# A nanobody against a Brachybacterium ImmA/IrrE family metallo-endopeptidase

A helical tryptophan, touched by both the loops and the framework of the starting nanobody, marked the site on this target, an ImmA/IrrE family metallo-endopeptidase from Brachybacterium. All structures and outcomes here were computed predictions, untested by experiment.

Target sequence: MDQPDQARWHEGVQIISVRHGMSERRTVSVIAHELGHWWHADWCSTGAGERRAWRFAGQLLVDPVEYAAAEQEHPSAGAIARALGVLTDVIHGYRATLRA

Starting nanobody: QVQLVESGGGSVQAGGSLRLSCAASGSILSFLAVGWFRQAPGKEREGVAALAIERGATYYADSVKGRFTVSLDNAKNTVYLQMNSLKPEDTALYYCAAAEIPGLYNIRIRLKNYWGQGTQVTVSA

The predicted pose of the binder on its target:
Amino acid sequence: MDQPDQARWHEGVQIISVRHGMSERRTVSVIAHELGHWWHADWCSTGAGERRAWRFAGQLLVDPVEYAAAEQEHPSAGAIARALGVLTDVIHGYRATLRA
Amino acid sequence: QVQLVESGGGSVQAGGSLRLSCAASGSILSFLAVGWFRQAPGKEREGVAALAIERGATYYADSVKGRFTVSLDNAKNTVYLQMNSLKPEDTALYYCAAAEIPGLYNIRIRLKNYWGQGTQVTVSA
Repeated sequence: MDQPDQARWHEGVQIISVRHGMSERRTVSVIAHELGHWWHADWCSTGAGERRAWRFAGQLLVDPVEYAAAEQEHPSAGAIARALGVLTDVIHGYRATLRA
Repeated sequence: QVQLVESGGGSVQAGGSLRLSCAASGSILSFLAVGWFRQAPGKEREGVAALAIERGATYYADSVKGRFTVSLDNAKNTVYLQMNSLKPEDTALYYCAAAEIPGLYNIRIRLKNYWGQGTQVTVSA
């Protein structure tokens, strides 16, 4: 487990959050979403493209063990998202990967 | 300006293996993600395998899971794609790609993309 890479991610999120006037949870979620568009090579905004990008963000940001624990205490996607420090769309994306 | 240079492509019979390499001119650890895409004639470019650098997570197209492995050699500043059990359907031009966070002065968050020129992989039946 390489800790220096995690530190750079955290610092980058903080800097972007301040520069763009966004919460850290929004910043991390938007970056992961944009990586989803990169992975799917999907540069036009479409409904399917957005769903794929949020699925990717869910896979990137949500640890299955942490999700399972949060789900036991918080029944709604919104509450789970707040507990895990991400936007609700990230949790919707993660749940979609479980149904595939 | 970052340059990505692919190598290792070639022709191989079905069931064979190839290893693609992608050498980067800048530090590969500066990217959010690096990976491999492919485009077959008459088809759209598709993601094959990618590595999210800071989180260490890997992603694979369903069609290659269990057969392809993406990896990073930080000391050589190189990304690899090990391709095993190759099928004729894997025939395509393979591209190395990288994504990074744009500069601090951008109005909106957009990833900056870098692409190599591609290396051909041909798999005969």

Numbering ran sequentially along each chain, without an antibody scheme. Each round was built on and compared with the reference, the best design so far. Swapped residues always belonged to the binder, and the residues they touched to the target.

## Around target Trp38 and Trp9

Round 1 put phenylalanine in place of Ala33, which lay against target Trp38 from CDR1, and tyrosine in place of Ile101, which met Ile16 from CDR3. According to the structural model, the pair decreased binding. No reliable pose emerged, though either larger ring may have crowded the interface.

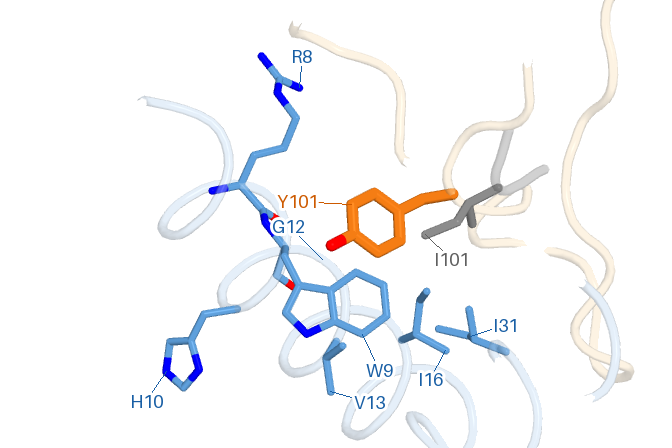
Tyrosine (orange) in place of Ile101 (gray), with target residues including Trp9, Ile16 and Ile31 in blue. Each close-up shows one of several predicted models, with close polar atoms joined by dashes; the discussion ignores those that don't recur across predictions.

Round 2 tried threonine in place of Glu54, leucine in place of Arg108 and valine in place of Asn113. Glu54 had rested on target Trp9, Arg108 had grazed His20, and Asn113 had hydrogen-bonded to Trp38. The variant was dropped, predicted to bind worse. Its pose was uncertain, but valine's side chain could not have kept that hydrogen bond.

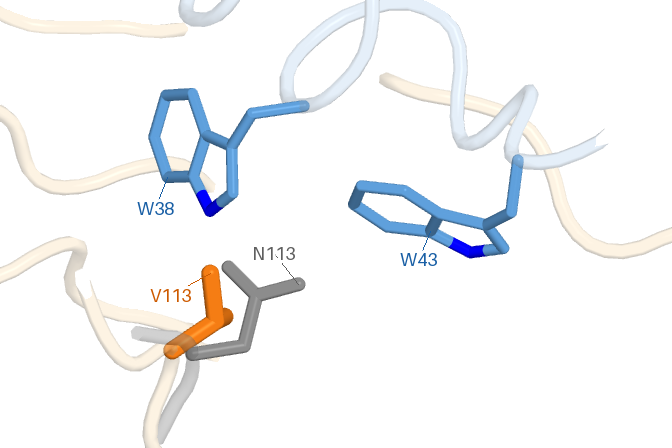
Valine in place of Asn113, overlaid on the earlier pose beside target Trp38 and Trp43.

Round 3 tested phenylalanine in place of Ala33 alone, against target Trp38. Predicted binding was impaired. No dependable pose resulted, and a likely reason was that the space beside the tryptophan suited a methyl group better than a ring.

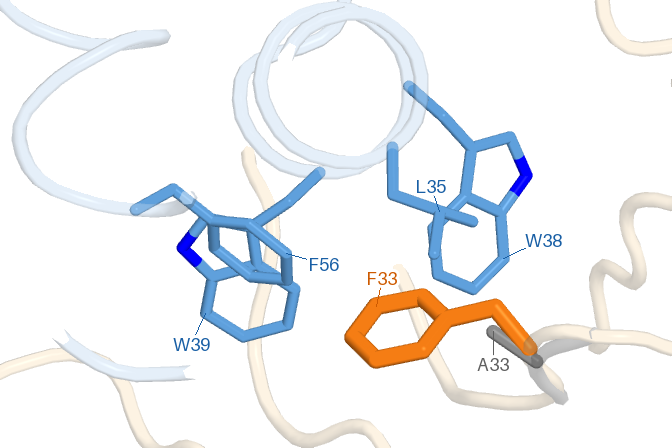
Phenylalanine in place of Ala33, overlaid on the earlier pose near target Leu35, Trp38 and Trp39.

Round 4 brought lysine in place of Val34, aspartate in place of Glu54 and leucine in place of Ala97. Val34 and Ala97 had brushed target Trp38, while Glu54 lay on Trp9. The modelled hold became looser. Without a trustworthy pose, the cause remained open.

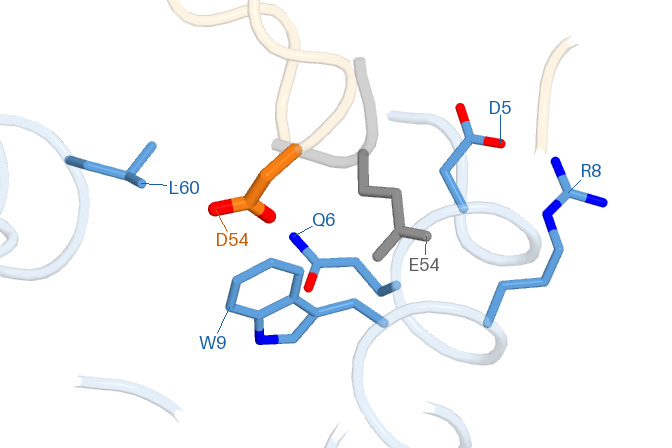
Aspartate in place of Glu54, overlaid on the earlier pose near target Arg8 and Trp9.

## CDR2 and target Leu60

Round 5 put isoleucine in place of Ala52, which just reached target Leu60, and glutamine in place of Glu54, on Trp9. Following these swaps, the complex was predicted to be more stable, and the variant became the reference. Ile52 nestled against Leu35, Phe56 and Leu60, Gln54 lay against Arg8 and Trp9, and binder Arg55 gained contact with Trp9. Isoleucine plausibly filled a hydrophobic gap, although neither swap was tested alone.

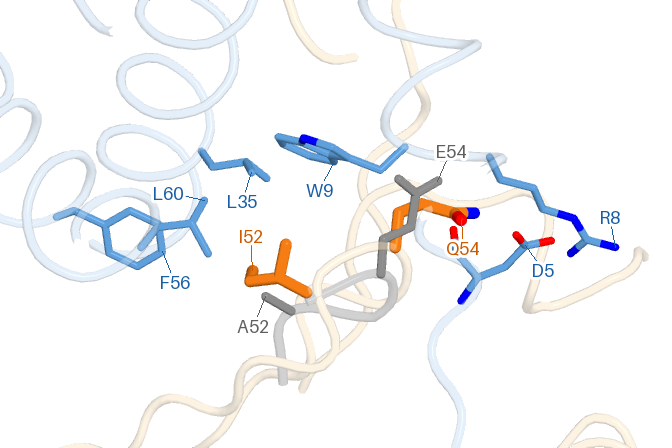
Isoleucine in place of Ala52 and glutamine in place of Glu54, with target Arg8, Trp9, Leu35 and Leu60.

Round 6 tried phenylalanine in place of Tyr59, which touched target Trp39, Phe56, Gln59 and Leu60 and hydrogen-bonded to the Leu60 backbone. The model indicated increased binding, and the swap was carried forward. The ring kept its neighbors without the hydrogen bond, and binder Ile109 gained contact with target Ile31. This largely nonpolar patch may have preferred a ring with no hydroxyl to bury.

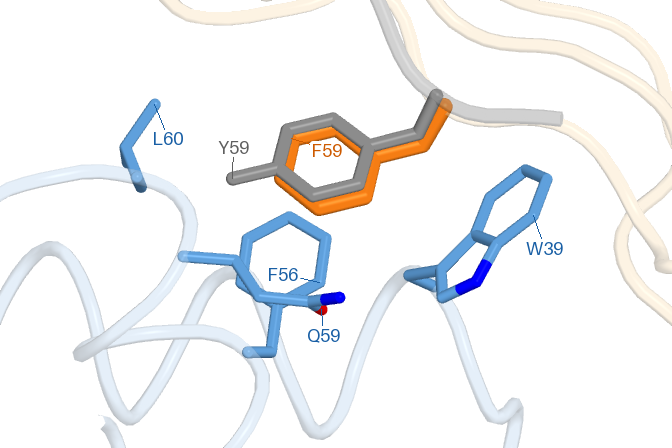
Phenylalanine in place of Tyr59, among target Trp39, Phe56, Gln59 and Leu60.

## CDR3 and target Trp43

Round 7 combined serine in place of Pro102, asparagine in place of Arg108 and tyrosine in place of Asn113. Pro102 had no lasting contact, Arg108 grazed target His20, and Asn113 by now only brushed Trp38 and Trp43. The variant was a keeper, predicted to bind better, and became the reference.

Tyr113 settled against both tryptophans, while the other swaps left their local contacts unchanged. Elsewhere, binder Gln54 gained a backbone hydrogen bond with target Asp5, Arg55 bonded to target Gln6, and Ala97 closed onto target Trp38. Aromatic packing seemed the likeliest contributor, but it was not isolated.

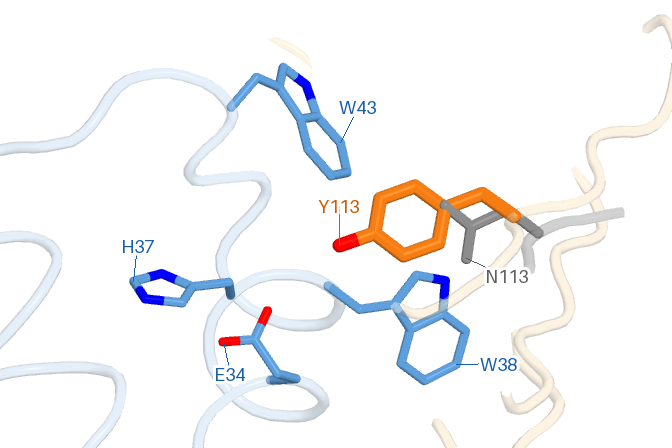
Tyrosine in place of Asn113, beside target Trp38 and Trp43.

## CDR1 and CDR2 around target Leu35

Round 8 introduced glutamate in place of both Ile52 and Phe59, and leucine in place of Ile107. Ile52 had touched target Leu35 and Leu60, Phe59 had covered the Trp39 and Phe56 patch, and Ile107 had skimmed His20 and Met22. Predicted binding was severely impaired. No reliable pose formed, probably because carboxylates are costly to bury among hydrophobic side chains.

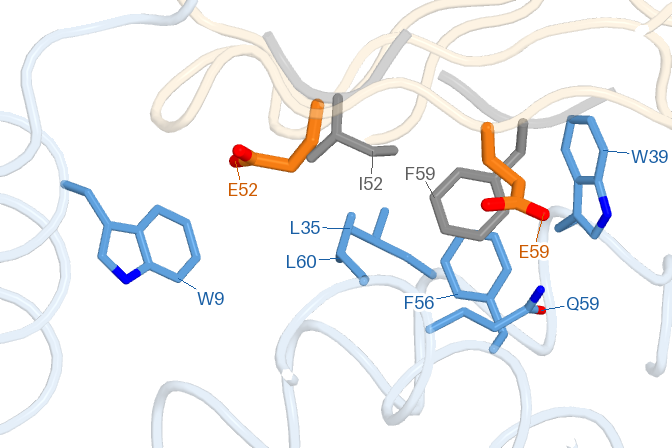
Glutamate in place of Ile52 and Phe59, near target Leu35, Trp39, Phe56 and Leu60.

Round 9 put aspartate in place of Ile52, glycine in place of Arg55 and tyrosine in place of Phe59. All had touched target Leu60, and Arg55 also lay on Trp9 and hydrogen-bonded to Gln6 and the backbone of Leu60 and Leu61. The computed hold was far looser. The pose was unresolved, but since Tyr59 had been accommodated earlier, the new charge and the missing arginine were the stronger suspects.

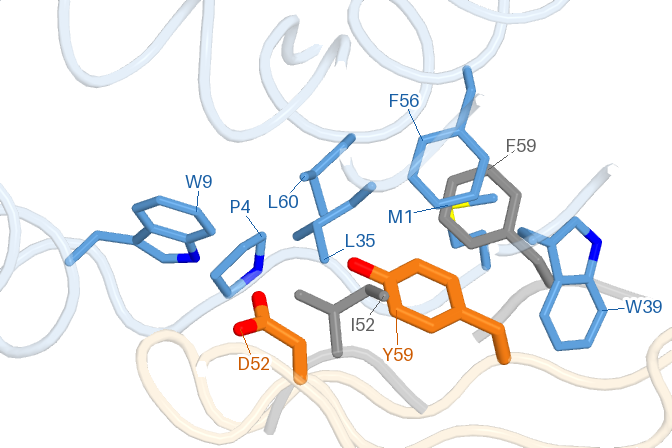
Aspartate in place of Ile52 and tyrosine in place of Phe59, near target Leu35, Trp39 and Leu60.

Round 10 tested phenylalanine in place of Val34, at the fringe of target Trp38. After the swap, the modelled complex was less stable. Phe34 still only brushed Trp38, so the contacts did not explain the loss. This position usually faces a nanobody's core, where extra bulk might have strained the fold.

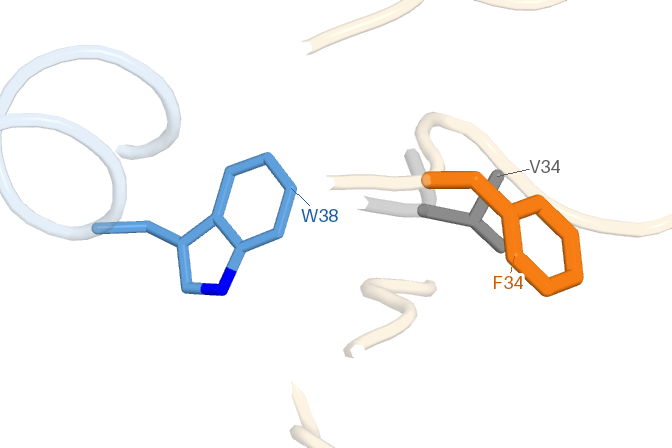
Phenylalanine in place of Val34, with target Trp38.

Round 11 tried glutamate in place of Ala33, against target Trp38. According to the model, this greatly decreased binding. The binder could not be placed reliably. Together with round 3, the result suggested a tight space that tolerated bulk poorly and negative charge even less.

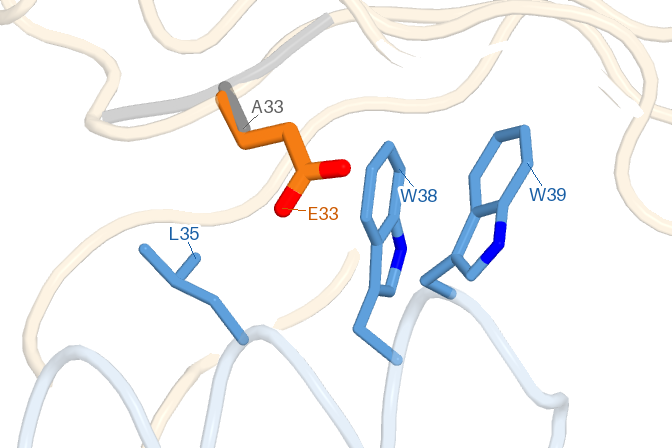
Glutamate in place of Ala33, near target Leu35, Trp38 and Trp39.

Round 12 paired phenylalanine in place of Gly56, which grazed target Pro4, with arginine in place of CDR3's Leu111, which rested on Glu34 and Leu35. The variant was discarded, predicted to bind far worse. Phe56 reached Asp2, Gln3 and Pro4, and Arg111 formed a salt bridge with Glu34. However, neither Arg111 nor binder Ile52 now lay against target Leu35, and binder Leu32 lost target Ile31. The new contacts apparently could not repay the lost hydrophobic packing.

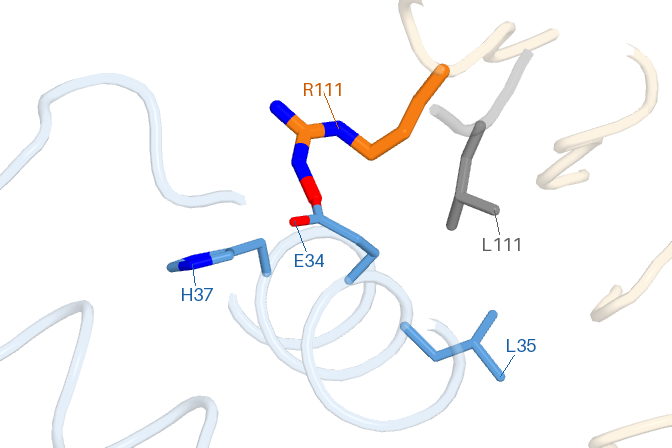
Arginine in place of Leu111, beside target Glu34, Leu35 and His37.

## From target Gln6 to Ile31

Round 13 brought glutamate in place of Ile52, methionine in place of Ile53 and tyrosine in place of Arg55. Ile52 had met target Leu35 and Leu60, Ile53 had no regular partner, and Arg55 had bonded to Gln6, Leu60 and Leu61. Computed binding was greatly impaired. Glu52 lost Leu35, Met53 skimmed Pro4, and Tyr55 touched Trp9, Leu60 and Leu61 without hydrogen bonds. Lost packing and lost bonds probably both mattered.

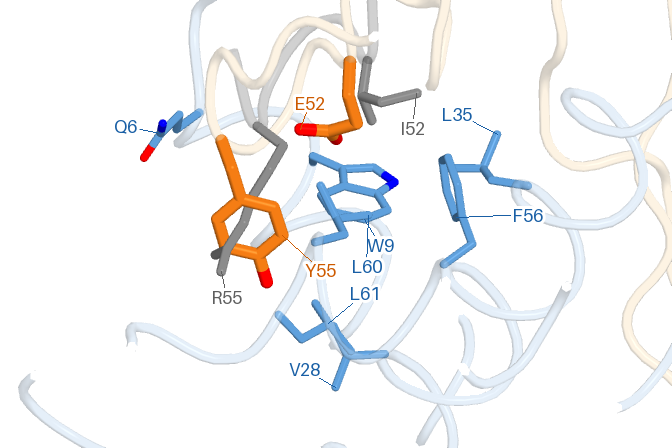
Tyrosine in place of Arg55 and glutamate in place of Ile52, with target Gln6, Trp9, Leu35 and Leu60.

Round 14 put threonine in place of Arg55, valine in place of Leu104 and histidine in place of Tyr105. Arg55 had held its hydrogen-bond network, while the others had lightly touched target His20 and Arg19, respectively. The predicted hold was much looser. The binder shifted, with Val104 against His20, His105 lacking a steady partner and Thr55 keeping only Trp9. Threonine was presumably too short to replace arginine's bonds.

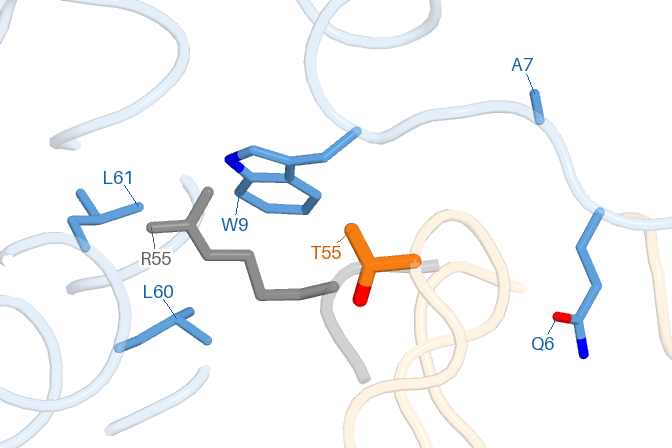
Threonine in place of Arg55, with target Gln6, Trp9, Leu60 and Leu61.

Round 15 tried aspartate in place of Tyr105, which grazed target Arg19, and alanine in place of Ile107, which grazed His20 and Met22. Following these swaps, the complex was predicted to be less stable. Neither new residue kept a lasting contact, binder Ile109 lost target His20, and hydrogen bonds to target Asp5 and Gln6 were lost. The larger side chains may have helped position CDR3.

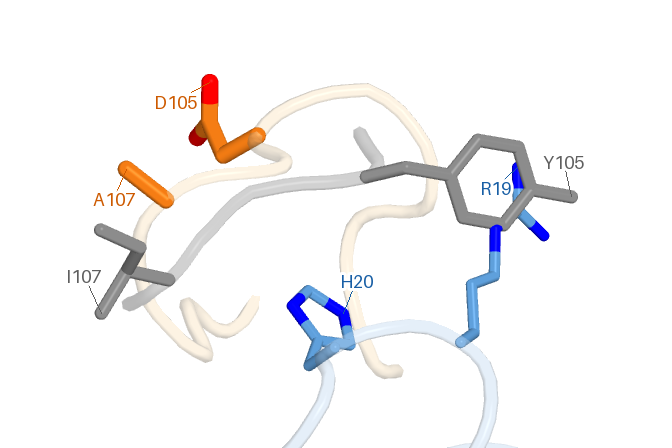
Aspartate in place of Tyr105 and alanine in place of Ile107, near target Arg19 and His20.

Round 16 combined tryptophan in place of Val34, serine in place of Arg55 and threonine in place of Ile109. Val34 had brushed target Trp38, Arg55 had linked Gln6 with Leu60 and Leu61, and Ile109 had sat among Ile16, His20, Met22, Thr27, Val30 and Ile31. The model indicated sharply decreased binding. Trp34 remained marginal, Ser55 kept only Trp9, and Thr109 only Ile31. The smaller side chains likely weakened both anchors at once.

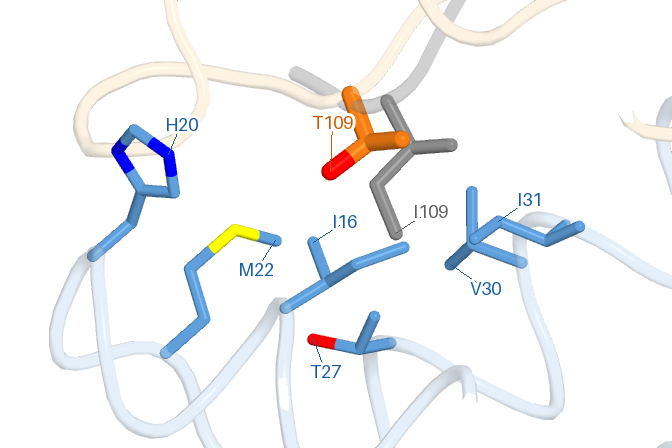
Threonine in place of Ile109, among target Ile16, His20, Val30 and Ile31.

## The whole interface

The best design came from round 7 and was predicted to bind far better than the start. It carried Ile52, Gln54, Phe59, Ser102, Asn108 and Tyr113.

Final nanobody: QVQLVESGGGSVQAGGSLRLSCAASGSILSFLAVGWFRQAPGKEREGVAALIIQRGATFYADSVKGRFTVSLDNAKNTVYLQMNSLKPEDTALYYCAAAEISGLYNINIRLKYYWGQGTQVTVSA

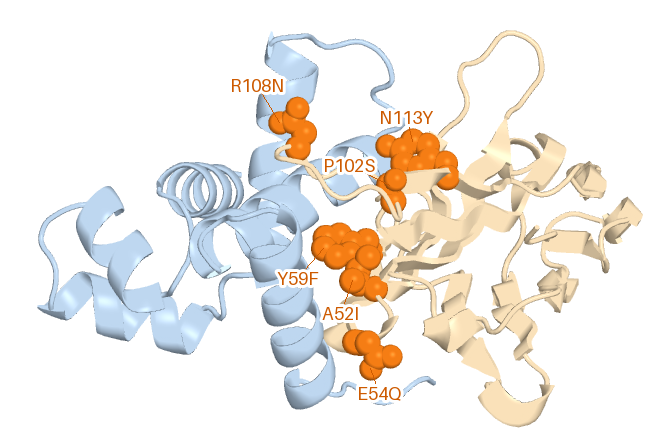
The final complex, with the target pale blue, the binder pale orange and the changed side chains as orange spheres.

The predictions favored hydrophobic cover for the target's helices, with side chains sized to the available space. Around target Trp38, Trp39 and Trp43, that meant binder alanines at 33, 50, 97 and 99 alongside the aromatic Phe37, Tyr113 and Trp115. Binder Leu32, Ile52 and Leu111 covered target Leu35, Phe59 suited the patch around target Leu60, and Ile101 and Ile109 met target Ile16 and Ile31. Binder Gln54 and the long Arg55 supplied hydrogen bonds at the edge.

Single swaps argued against bulk or negative charge at binder position 33 and a large ring at 34. Combined swaps, with less certain attribution, disfavored acids at 52 and 59, replacing Arg55, shrinking Tyr105, Ile107 or Ile109, and trading Leu111's packing for a salt bridge.